# Binding a basic, histidine-rich face of DinB

The target was the damage-inducible protein DinB from *Flavilitoribacter nigricans*, possibly one domain of it. The binder was a minibinder of 68 residues. The site posed a mixed chemical problem. Several arginines called for negative charge, a cluster of histidines offered both polar and aromatic partners, and exposed phenylalanines needed nonpolar cover. A binder had to meet all three demands from one small helical surface.

The structures and the outcomes alike were computed by a structure prediction model; none has been tested by experiment.

Target sequence: MGTIGYFKDLKVTSLQDPVNDIVKDWERAKAYTKEYLDAMPESSYGLKPTPEMRSFAEQMLHLTDANYGFASAATGVENPIGRGESENTADKSKENVTKLVMAGYDFVIDNIRKMTADQLNESVQLFGRFEMSKGTALAKCFEHQTHHRGQTTVYLRLAGVKPPQEKLF

Starting binder sequence: SREELLEEIMAWSQADAQEFIDEIMEESGGNKDGENIADSLEMAMDYADDRELARMFVEAAVEILAEQ

In silico complex, binder last:
Amino acid sequence: MGTIGYFKDLKVTSLQDPVNDIVKDWERAKAYTKEYLDAMPESSYGLKPTPEMRSFAEQMLHLTDANYGFASAATGVENPIGRGESENTADKSKENVTKLVMAGYDFVIDNIRKMTADQLNESVQLFGRFEMSKGTALAKCFEHQTHHRGQTTVYLRLAGVKPPQEKLF
Amino acid sequence: SREELLEEIMAWSQADAQEFIDEIMEESGGNKDGENIADSLEMAMDYADDRELARMFVEAAVEILAEQ
Repeated sequence: MGTIGYFKDLKVTSLQDPVNDIVKDWERAKAYTKEYLDAMPESSYGLKPTPEMRSFAEQMLHLTDANYGFASAATGVENPIGRGESENTADKSKENVTKLVMAGYDFVIDNIRKMTADQLNESVQLFGRFEMSKGTALAKCFEHQTHHRGQTTVYLRLAGVKPPQEKLF
Repeated sequence: SREELLEEIMAWSQADAQEFIDEIMEESGGNKDGENIADSLEMAMDYADDRELARMFVEAAVEILAEQ
């Protein structure tokens, strides 16, 4: 196993780091969501586009509860919070909502970092029915938080705020 | 029938669905079947504007309920 072989193995391993790629996406998502939390005025955290819809705070706390649930299922780590615990908080101030939302992203990121590439290919069953790889389950989690954050662009505009620039990259 | 239950649940408001979720969680004591039913119905509510996707989640919940 010569020097060239060692160098090729290192390059291949470095270029094929799917766990780190997922972590980078989630770090971008955390930063992106933080921009939304920061941009929304404190006085508008209770804004509901219609009476049937979640408030801005509730949208952010819901995506947080789902982040915990999806990540717990995908990584096998026990969910450290109760069902709906974030969304049901009495303190929906901008400061507390931001704290809870960021902690949820940290839970996801910290536990993805502990995974191996082989673990991303292991099977998991979501919702008692949907068989998929753990990697796919994390992708569904990513899609779900994207869905709810995307809805909040309307909330920002209703509050008179231009939404942060799309953070695709 | 499963289809009748599916149609009933698909007609629920979010408040109706949440009330049922609360009831299932209490009755099940938080067991795996109860959690799976609750999770599926919450996803159906999240994607309620996509009727086909919401229906898939309701079907997952109904499948577990029918096995009770």

On the target, the basic residues were Arg54, Arg83 and Arg129, the histidines were His62, His144, His147 and His148, and the aromatic patch comprised Phe70, Phe127 and Phe130. The binder met them mainly through its third and fourth helices. Glu35, Asp39 and Glu42 formed salt bridges with Arg83, and Glu63 formed one with Arg129. Asp46 reached Arg54 and the histidines, while Met43, Tyr47, Phe57 and Ala60 supplied packing. Each mutant below was compared with the running best, which at first was this starting design.

## Asn36Tyr/Glu59Asp

The Asn36Tyr/Glu59Asp variant's binding to the target was predicted to underperform the running best. On helix 3, Asn36 had packed against the target's Phe127 and Gly128 and hydrogen-bonded to the backbone of Gly128. Tyr36 kept the packing but not the hydrogen bond, a loss that may have mattered. Residue 59, on helix 4, had no steady contact before or after. Met56 gained packing on Phe130, evidently without enough benefit.

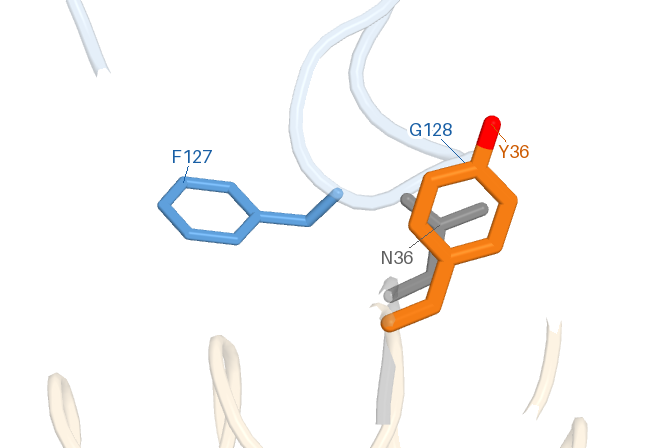
Close-up of Asn36Tyr beside target residues Phe127 and Gly128, with the old side chain gray, the new one orange and the target's residues blue. Here and below, any dashes link polar atoms that lie close in one sampled model; only those that persist from model to model count as bonds in the text.

## Asp46Leu

Once Asp46Leu was made, the binder was predicted to grip the target far more loosely than the running best did. Asp46, on helix 3, had formed a salt bridge with Arg54 and hydrogen bonds to His62, His144 and His148. The mutant gave no reliable complex from which new contacts could be read. Leucine has neither charge nor polar groups to offer these partners, which probably accounts for the drop.

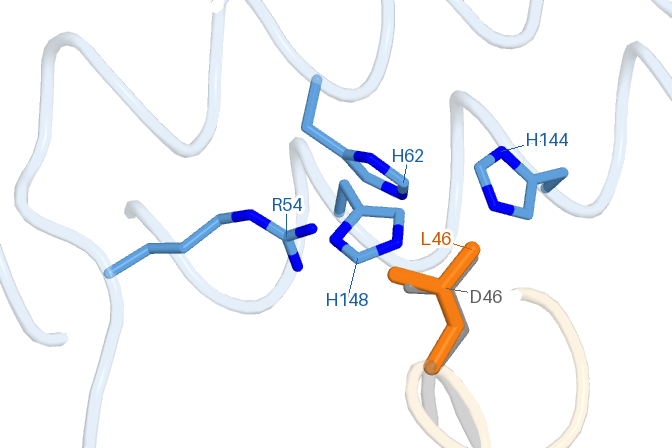
Close-up of Asp46Leu, with the variant laid onto the earlier design's pose, near target residues Arg54, His62, His144 and His148.

## Asp46Asn/Glu63Arg

A note on Asp46Asn/Glu63Arg: predicted binding went down by a large margin. Asparagine stays polar but lacks the charge with which Asp46 had paired with Arg54. On helix 4, Arg63 replaced the glutamate that had bridged to the target's Arg129, setting like charge against like. Either change could plausibly have hurt, and the pair cannot be separated here. The predicted placement was again too uncertain for new contacts to be read.

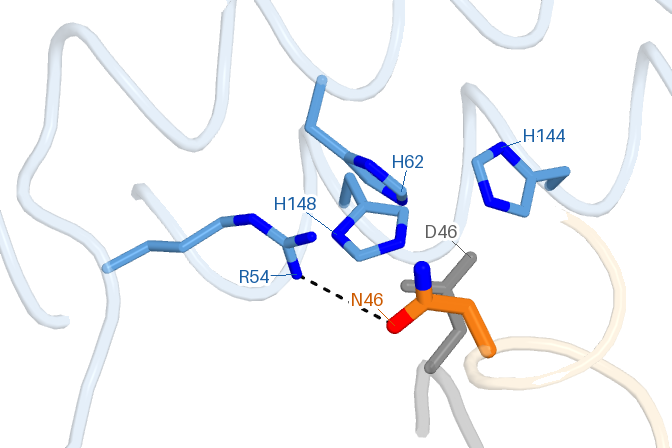
Close-up of Asp46Asn near target residues Arg54, His62, His144 and His148.

## Glu42Lys/Glu59Ser

Following Glu42Lys/Glu59Ser, this binder was predicted to bind the target far more weakly. Glu42, on helix 3, had formed a salt bridge with Arg83, and lysine reversed its charge. Repulsion from the arginine is the likeliest reason, since residue 59 had made no steady contact in the running best. No dependable pose emerged, however, and Glu59Ser was not tested alone.

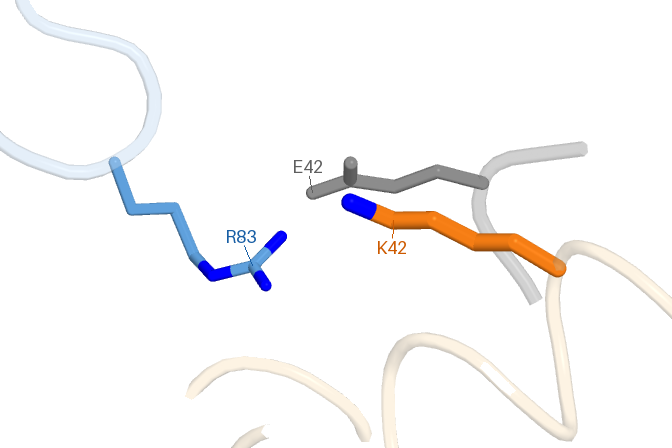
Close-up of Glu42Lys, with the variant laid onto the earlier design's pose, near target residue Arg83.

## Glu42Arg/Glu63Lys

The Glu42Arg/Glu63Lys mutant looked, by prediction, like a much worse binder than the running best. Both edits exchanged an acid for a base, one opposite Arg83 and the other opposite Arg129. Two salt bridges were thus replaced by probable repulsion, although the share of each edit remained unknown. The model did not settle on a trustworthy arrangement. The starting design was still the running best.

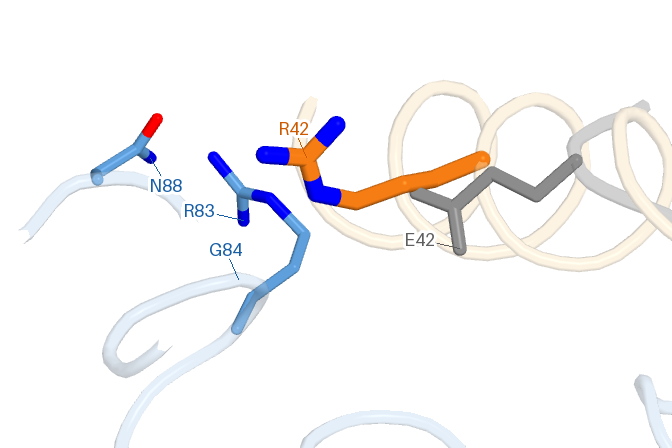
Close-up of Glu42Arg near target residues Arg83, Gly84 and Asn88.

## Ser40Leu

The Ser40Leu variant's binding to the target was predicted to outperform the running best. Ser40, on helix 3, had made only marginal contact with Phe127, whereas Leu40 packed against both Phe127 and Phe130. A larger nonpolar side chain plausibly suited this aromatic patch. Met56 also gained packing on Phe130 and Ile64 on Arg129, while Asn36 lost packing on Gly128 and Phe57 on Phe127. Leu40 was carried forward in the new running best.

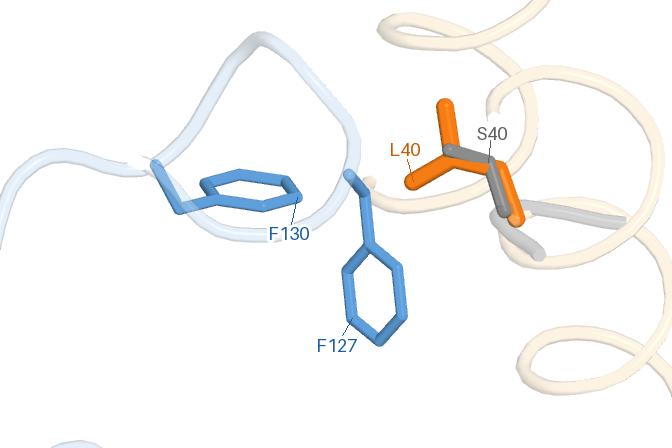
Close-up of Ser40Leu near target residues Phe127 and Phe130.

## Asp16Glu/Ala38Tyr

Once Asp16Glu/Ala38Tyr was made, the binder was predicted to grip the target more loosely than the running best did. Residue 16, on helix 2, had no steady contact in either form. On helix 3, Ala38 had only grazed Arg83, and Tyr38 packed on it. Around that new contact, however, Glu42 exchanged its salt bridge with Arg83 for one with Arg54, and the backbone of Glu35 lost its hydrogen bond to Arg83. The bulky ring may have disturbed better interactions.

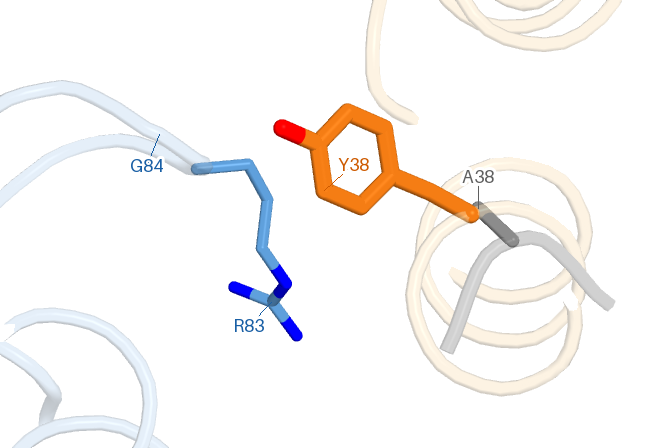
Close-up of Ala38Tyr, from the mutant that also carried Asp16Glu, near target residues Arg83 and Gly84.

## Ala38Tyr

A note on Ala38Tyr alone: predicted binding went down, here by a large margin. The contacts changed as they had in the paired mutant: Tyr38 and Glu35 packed on Arg83, while Glu42 turned to Arg54 and the Glu35 backbone hydrogen bond disappeared. This isolated the tyrosine as harmful in this background. The contacts did not show why the drop was larger without Asp16Glu.

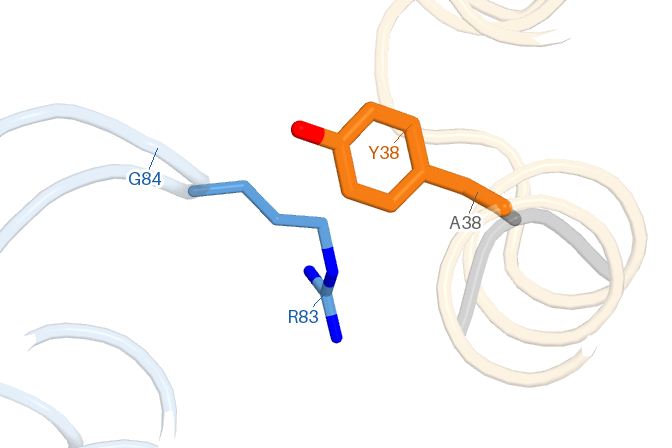
Close-up of Ala38Tyr as a single edit near target residues Arg83 and Gly84.

## Phe20Tyr

Following Phe20Tyr, this binder was predicted to bind the target about as strongly as before. Residue 20, on helix 2, made no steady contact with the target as phenylalanine or as tyrosine. The edit added one hydroxyl group to a ring away from the interface, which fits the absence of a clear change. The Ser40Leu design stayed the running best.

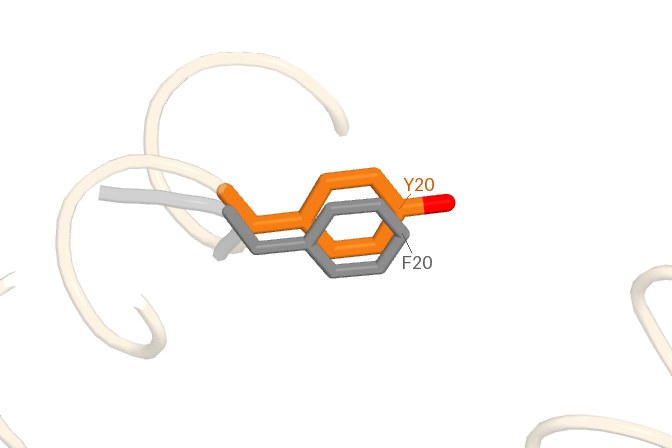
Close-up of Phe20Tyr, where no target residue is close enough to be drawn.

## Ala11Glu/Ala48Arg

The Ala11Glu/Ala48Arg mutant looked, by prediction, like a better binder than the running best. Residue 11, on helix 1, touched nothing on the target before or after. Arg48, in a loop, came just within reach of Glu52, a target residue of opposite charge, where Ala48 had made no steady contact. Ala38 also gained packing on Arg83. These small changes did not fully explain the gain, nor could it be assigned to either edit. Both were carried forward alongside Leu40.

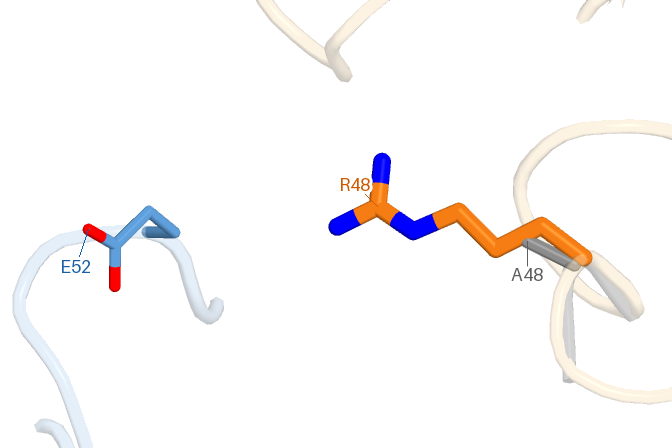
Close-up of Ala48Arg near target residue Glu52.

## Gln14Asn/Glu63Tyr

The Gln14Asn/Glu63Tyr variant's binding to the target was predicted to fall far short of the running best. Tyr63 packed on Arg129 but could not replace the salt bridge made by Glu63, and the neighboring bridge from Glu67 to Arg129 vanished as well. Lost negative charge beside an arginine is a reasonable explanation. Asn14 also gave up a slight contact with Arg54, so the blame could not be assigned cleanly.

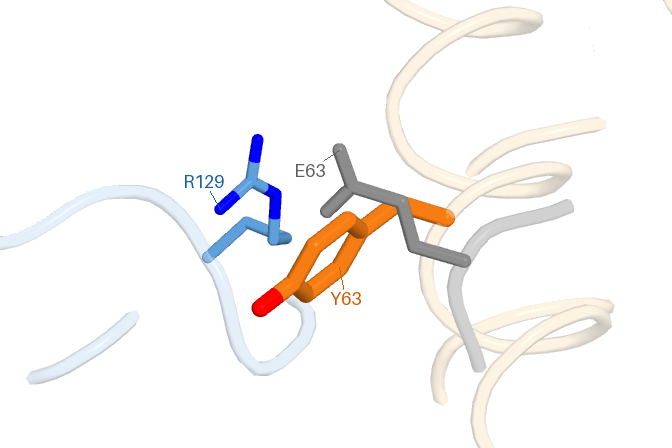
Close-up of Glu63Tyr near target residue Arg129.

## Ala38Tyr, with Glu11, Leu40 and Arg48 present

Once Ala38Tyr was made in this background, the binder was predicted to grip the target more loosely than the running best did. Both Ala38 and Tyr38 packed on Arg83, but the tyrosine mutant again lost the Glu42 salt bridge and the Glu35 backbone hydrogen bond to that arginine. New contacts from Ser13 to Glu52, and from Gln14 to Glu52 and Arg54, did not make up the difference. Crowding around Arg83 remained the simplest inference.

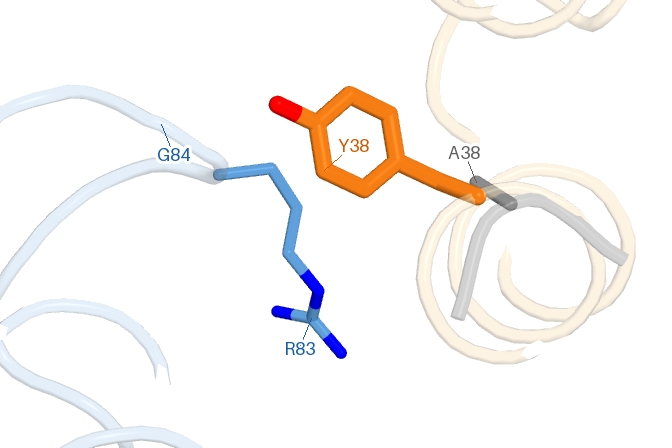
Close-up of Ala38Tyr in the later background near target residues Arg83 and Gly84.

## Asp39Gly

A note on Asp39Gly: predicted binding went down. Asp39, on helix 3, had joined a salt bridge with Arg83 to packing on Phe127. Glycine, with no side chain beyond a hydrogen, retained only faint contact with either residue. Loss of the negative charge probably contributed to the decline.

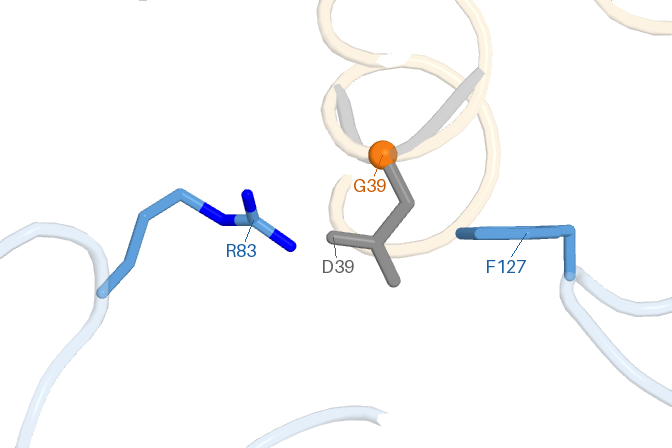
Close-up of Asp39Gly near target residues Arg83 and Phe127.

## Leu40Asn/Glu67Lys

Following Leu40Asn/Glu67Lys, this binder was predicted to bind the target about as strongly as before. Asn40 exchanged packing on Phe127 and Phe130 for a hydrogen bond to the backbone of Phe127. Lys67, on helix 4, gave up the salt bridge with Arg129. Packing by Met56 and Ile64 was also lost, while Asn36 regained Gly128. The contacts did not explain why so many losses cost so little, and opposing effects of the two edits could not be excluded.

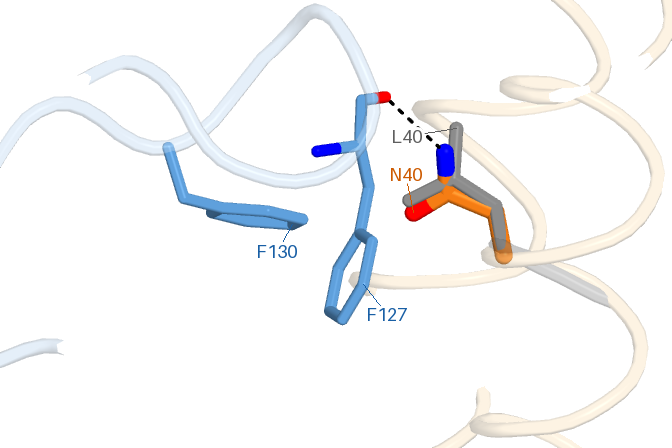
Close-up of Leu40Asn near target residues Phe127 and Phe130.

## Asp46Gln

The Asp46Gln mutant looked, by prediction, like a much worse binder than the running best. Gln46 kept a hydrogen bond to His148 but lost the salt bridge with Arg54 and the other histidine contacts. Met43 and Tyr47 also lost packing on His144. As with leucine and asparagine, the replacement lacked aspartate's negative charge, which this position appeared to need.

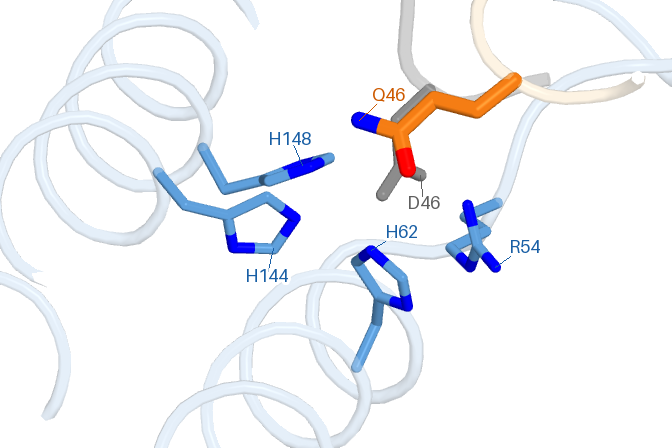
Close-up of Asp46Gln near target residues Arg54, His62, His144 and His148.

## Met43Asn

The Met43Asn variant's binding to the target was predicted to underperform the running best. Met43, on helix 3, had packed against Phe70, Phe127 and His144, and Asn43 made only weak contact with all three. A shorter, polar side chain was probably a poor substitute for methionine against this largely aromatic surface.

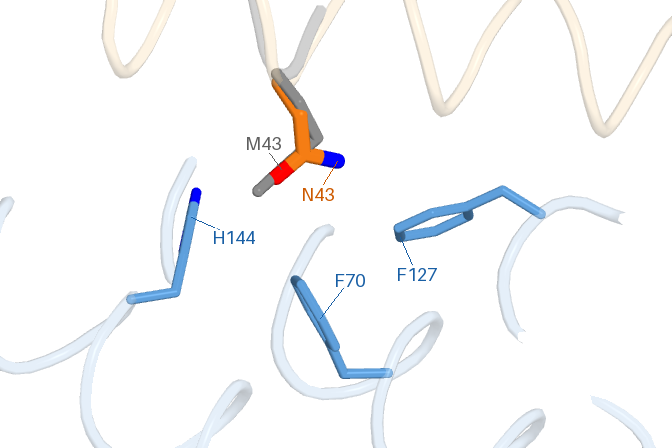
Close-up of Met43Asn near target residues Phe70, Phe127 and His144.

## Arg2Glu

Once Arg2Glu was made, the binder was predicted to grip the target more tightly than the running best did. Residue 2, on helix 1, had no steady target contact in either form. Elsewhere, Ser13 packed on Glu52, and Gln14 formed a backbone-to-backbone hydrogen bond with Glu52 and another bond to Arg54. Similar contacts had accompanied a weaker prediction for Ala38Tyr, so they did not settle the cause. Glu2 was carried forward.

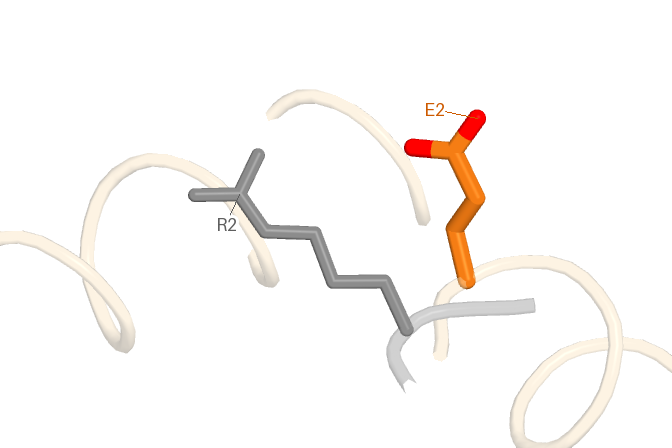
Close-up of Arg2Glu, with the old binder laid onto the new pose and no target residue close enough to be drawn.

## Tyr47Leu

A note on Tyr47Leu: predicted binding went down by a large margin. Tyr47, on helix 3, had packed against His144 and His147, but Leu47 kept only a slight contact with His147. Leucine is nonpolar yet lacks an aromatic ring, which may be what these histidines favored. Phe57 gained packing on Phe127 without offsetting the loss.

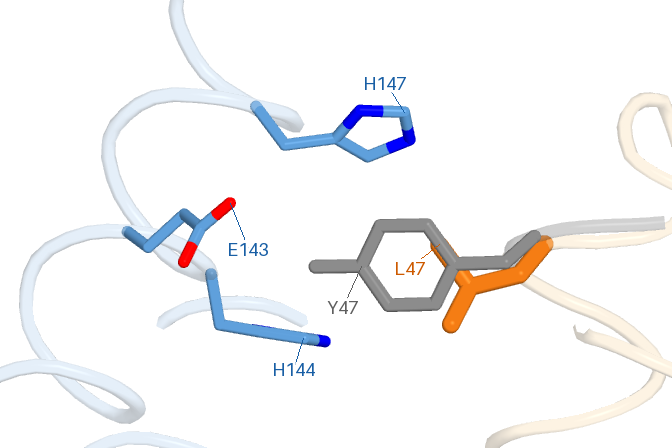
Close-up of Tyr47Leu near target residues Glu143, His144 and His147.

## The overall best design

The best design overall was the Arg2Glu mutant, which combined Glu2, Glu11, Leu40 and Arg48. It was predicted to bind far better than the starting design, and its modelled interface was confident.

Final binder sequence: SEEELLEEIMEWSQADAQEFIDEIMEESGGNKDGENIADLLEMAMDYRDDRELARMFVEAAVEILAEQ

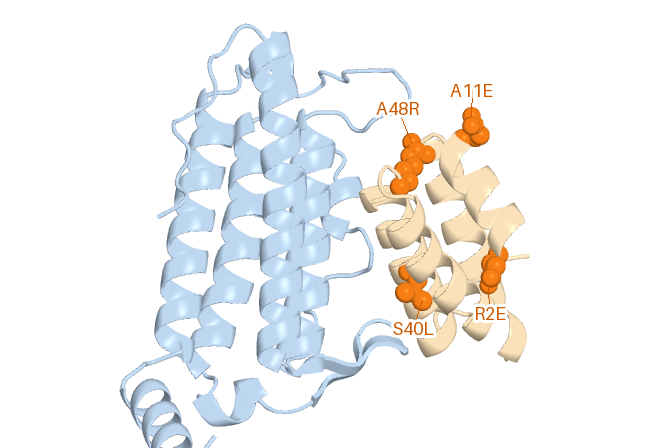
The whole final complex, with the target pale blue, the binder pale orange and the side chains that differ from the start shown as orange spheres.

## What this target wants from a binder

The predictions favored a third helix that presents acids to the target's arginines and nonpolar or aromatic groups to its phenylalanines and histidines. Position 46 gave the clearest lesson: leucine, asparagine and glutamine all ranked far below aspartate, though asparagine was tried only with another edit. Tyrosine was strongly preferred to leucine at position 47, and methionine to asparagine at position 43.

Around Arg83, the predictions favored Asp39 over glycine and Glu42 over a basic residue, although both charge reversals at 42 came with second edits. Position 38 was best left small, since tyrosine lowered the ranking in every background tried. On helix 4, Glu63 appeared valuable opposite Arg129, but each of its replacements was also paired with another edit.

Leucine at position 40 helped when introduced alone. Its later exchange for asparagine, made together with Glu67Lys, cost nothing clear, so neither Leu40 nor Glu67 can be called essential. The gains that accompanied edits at positions 2, 11 and 48 suggest that residues with little or no target contact also deserve testing, even when their effect cannot be explained. Above all, the predictions advise against placing positive charge opposite Arg83 or Arg129, giving up the acid at position 46, or crowding Arg83 with a bulky ring.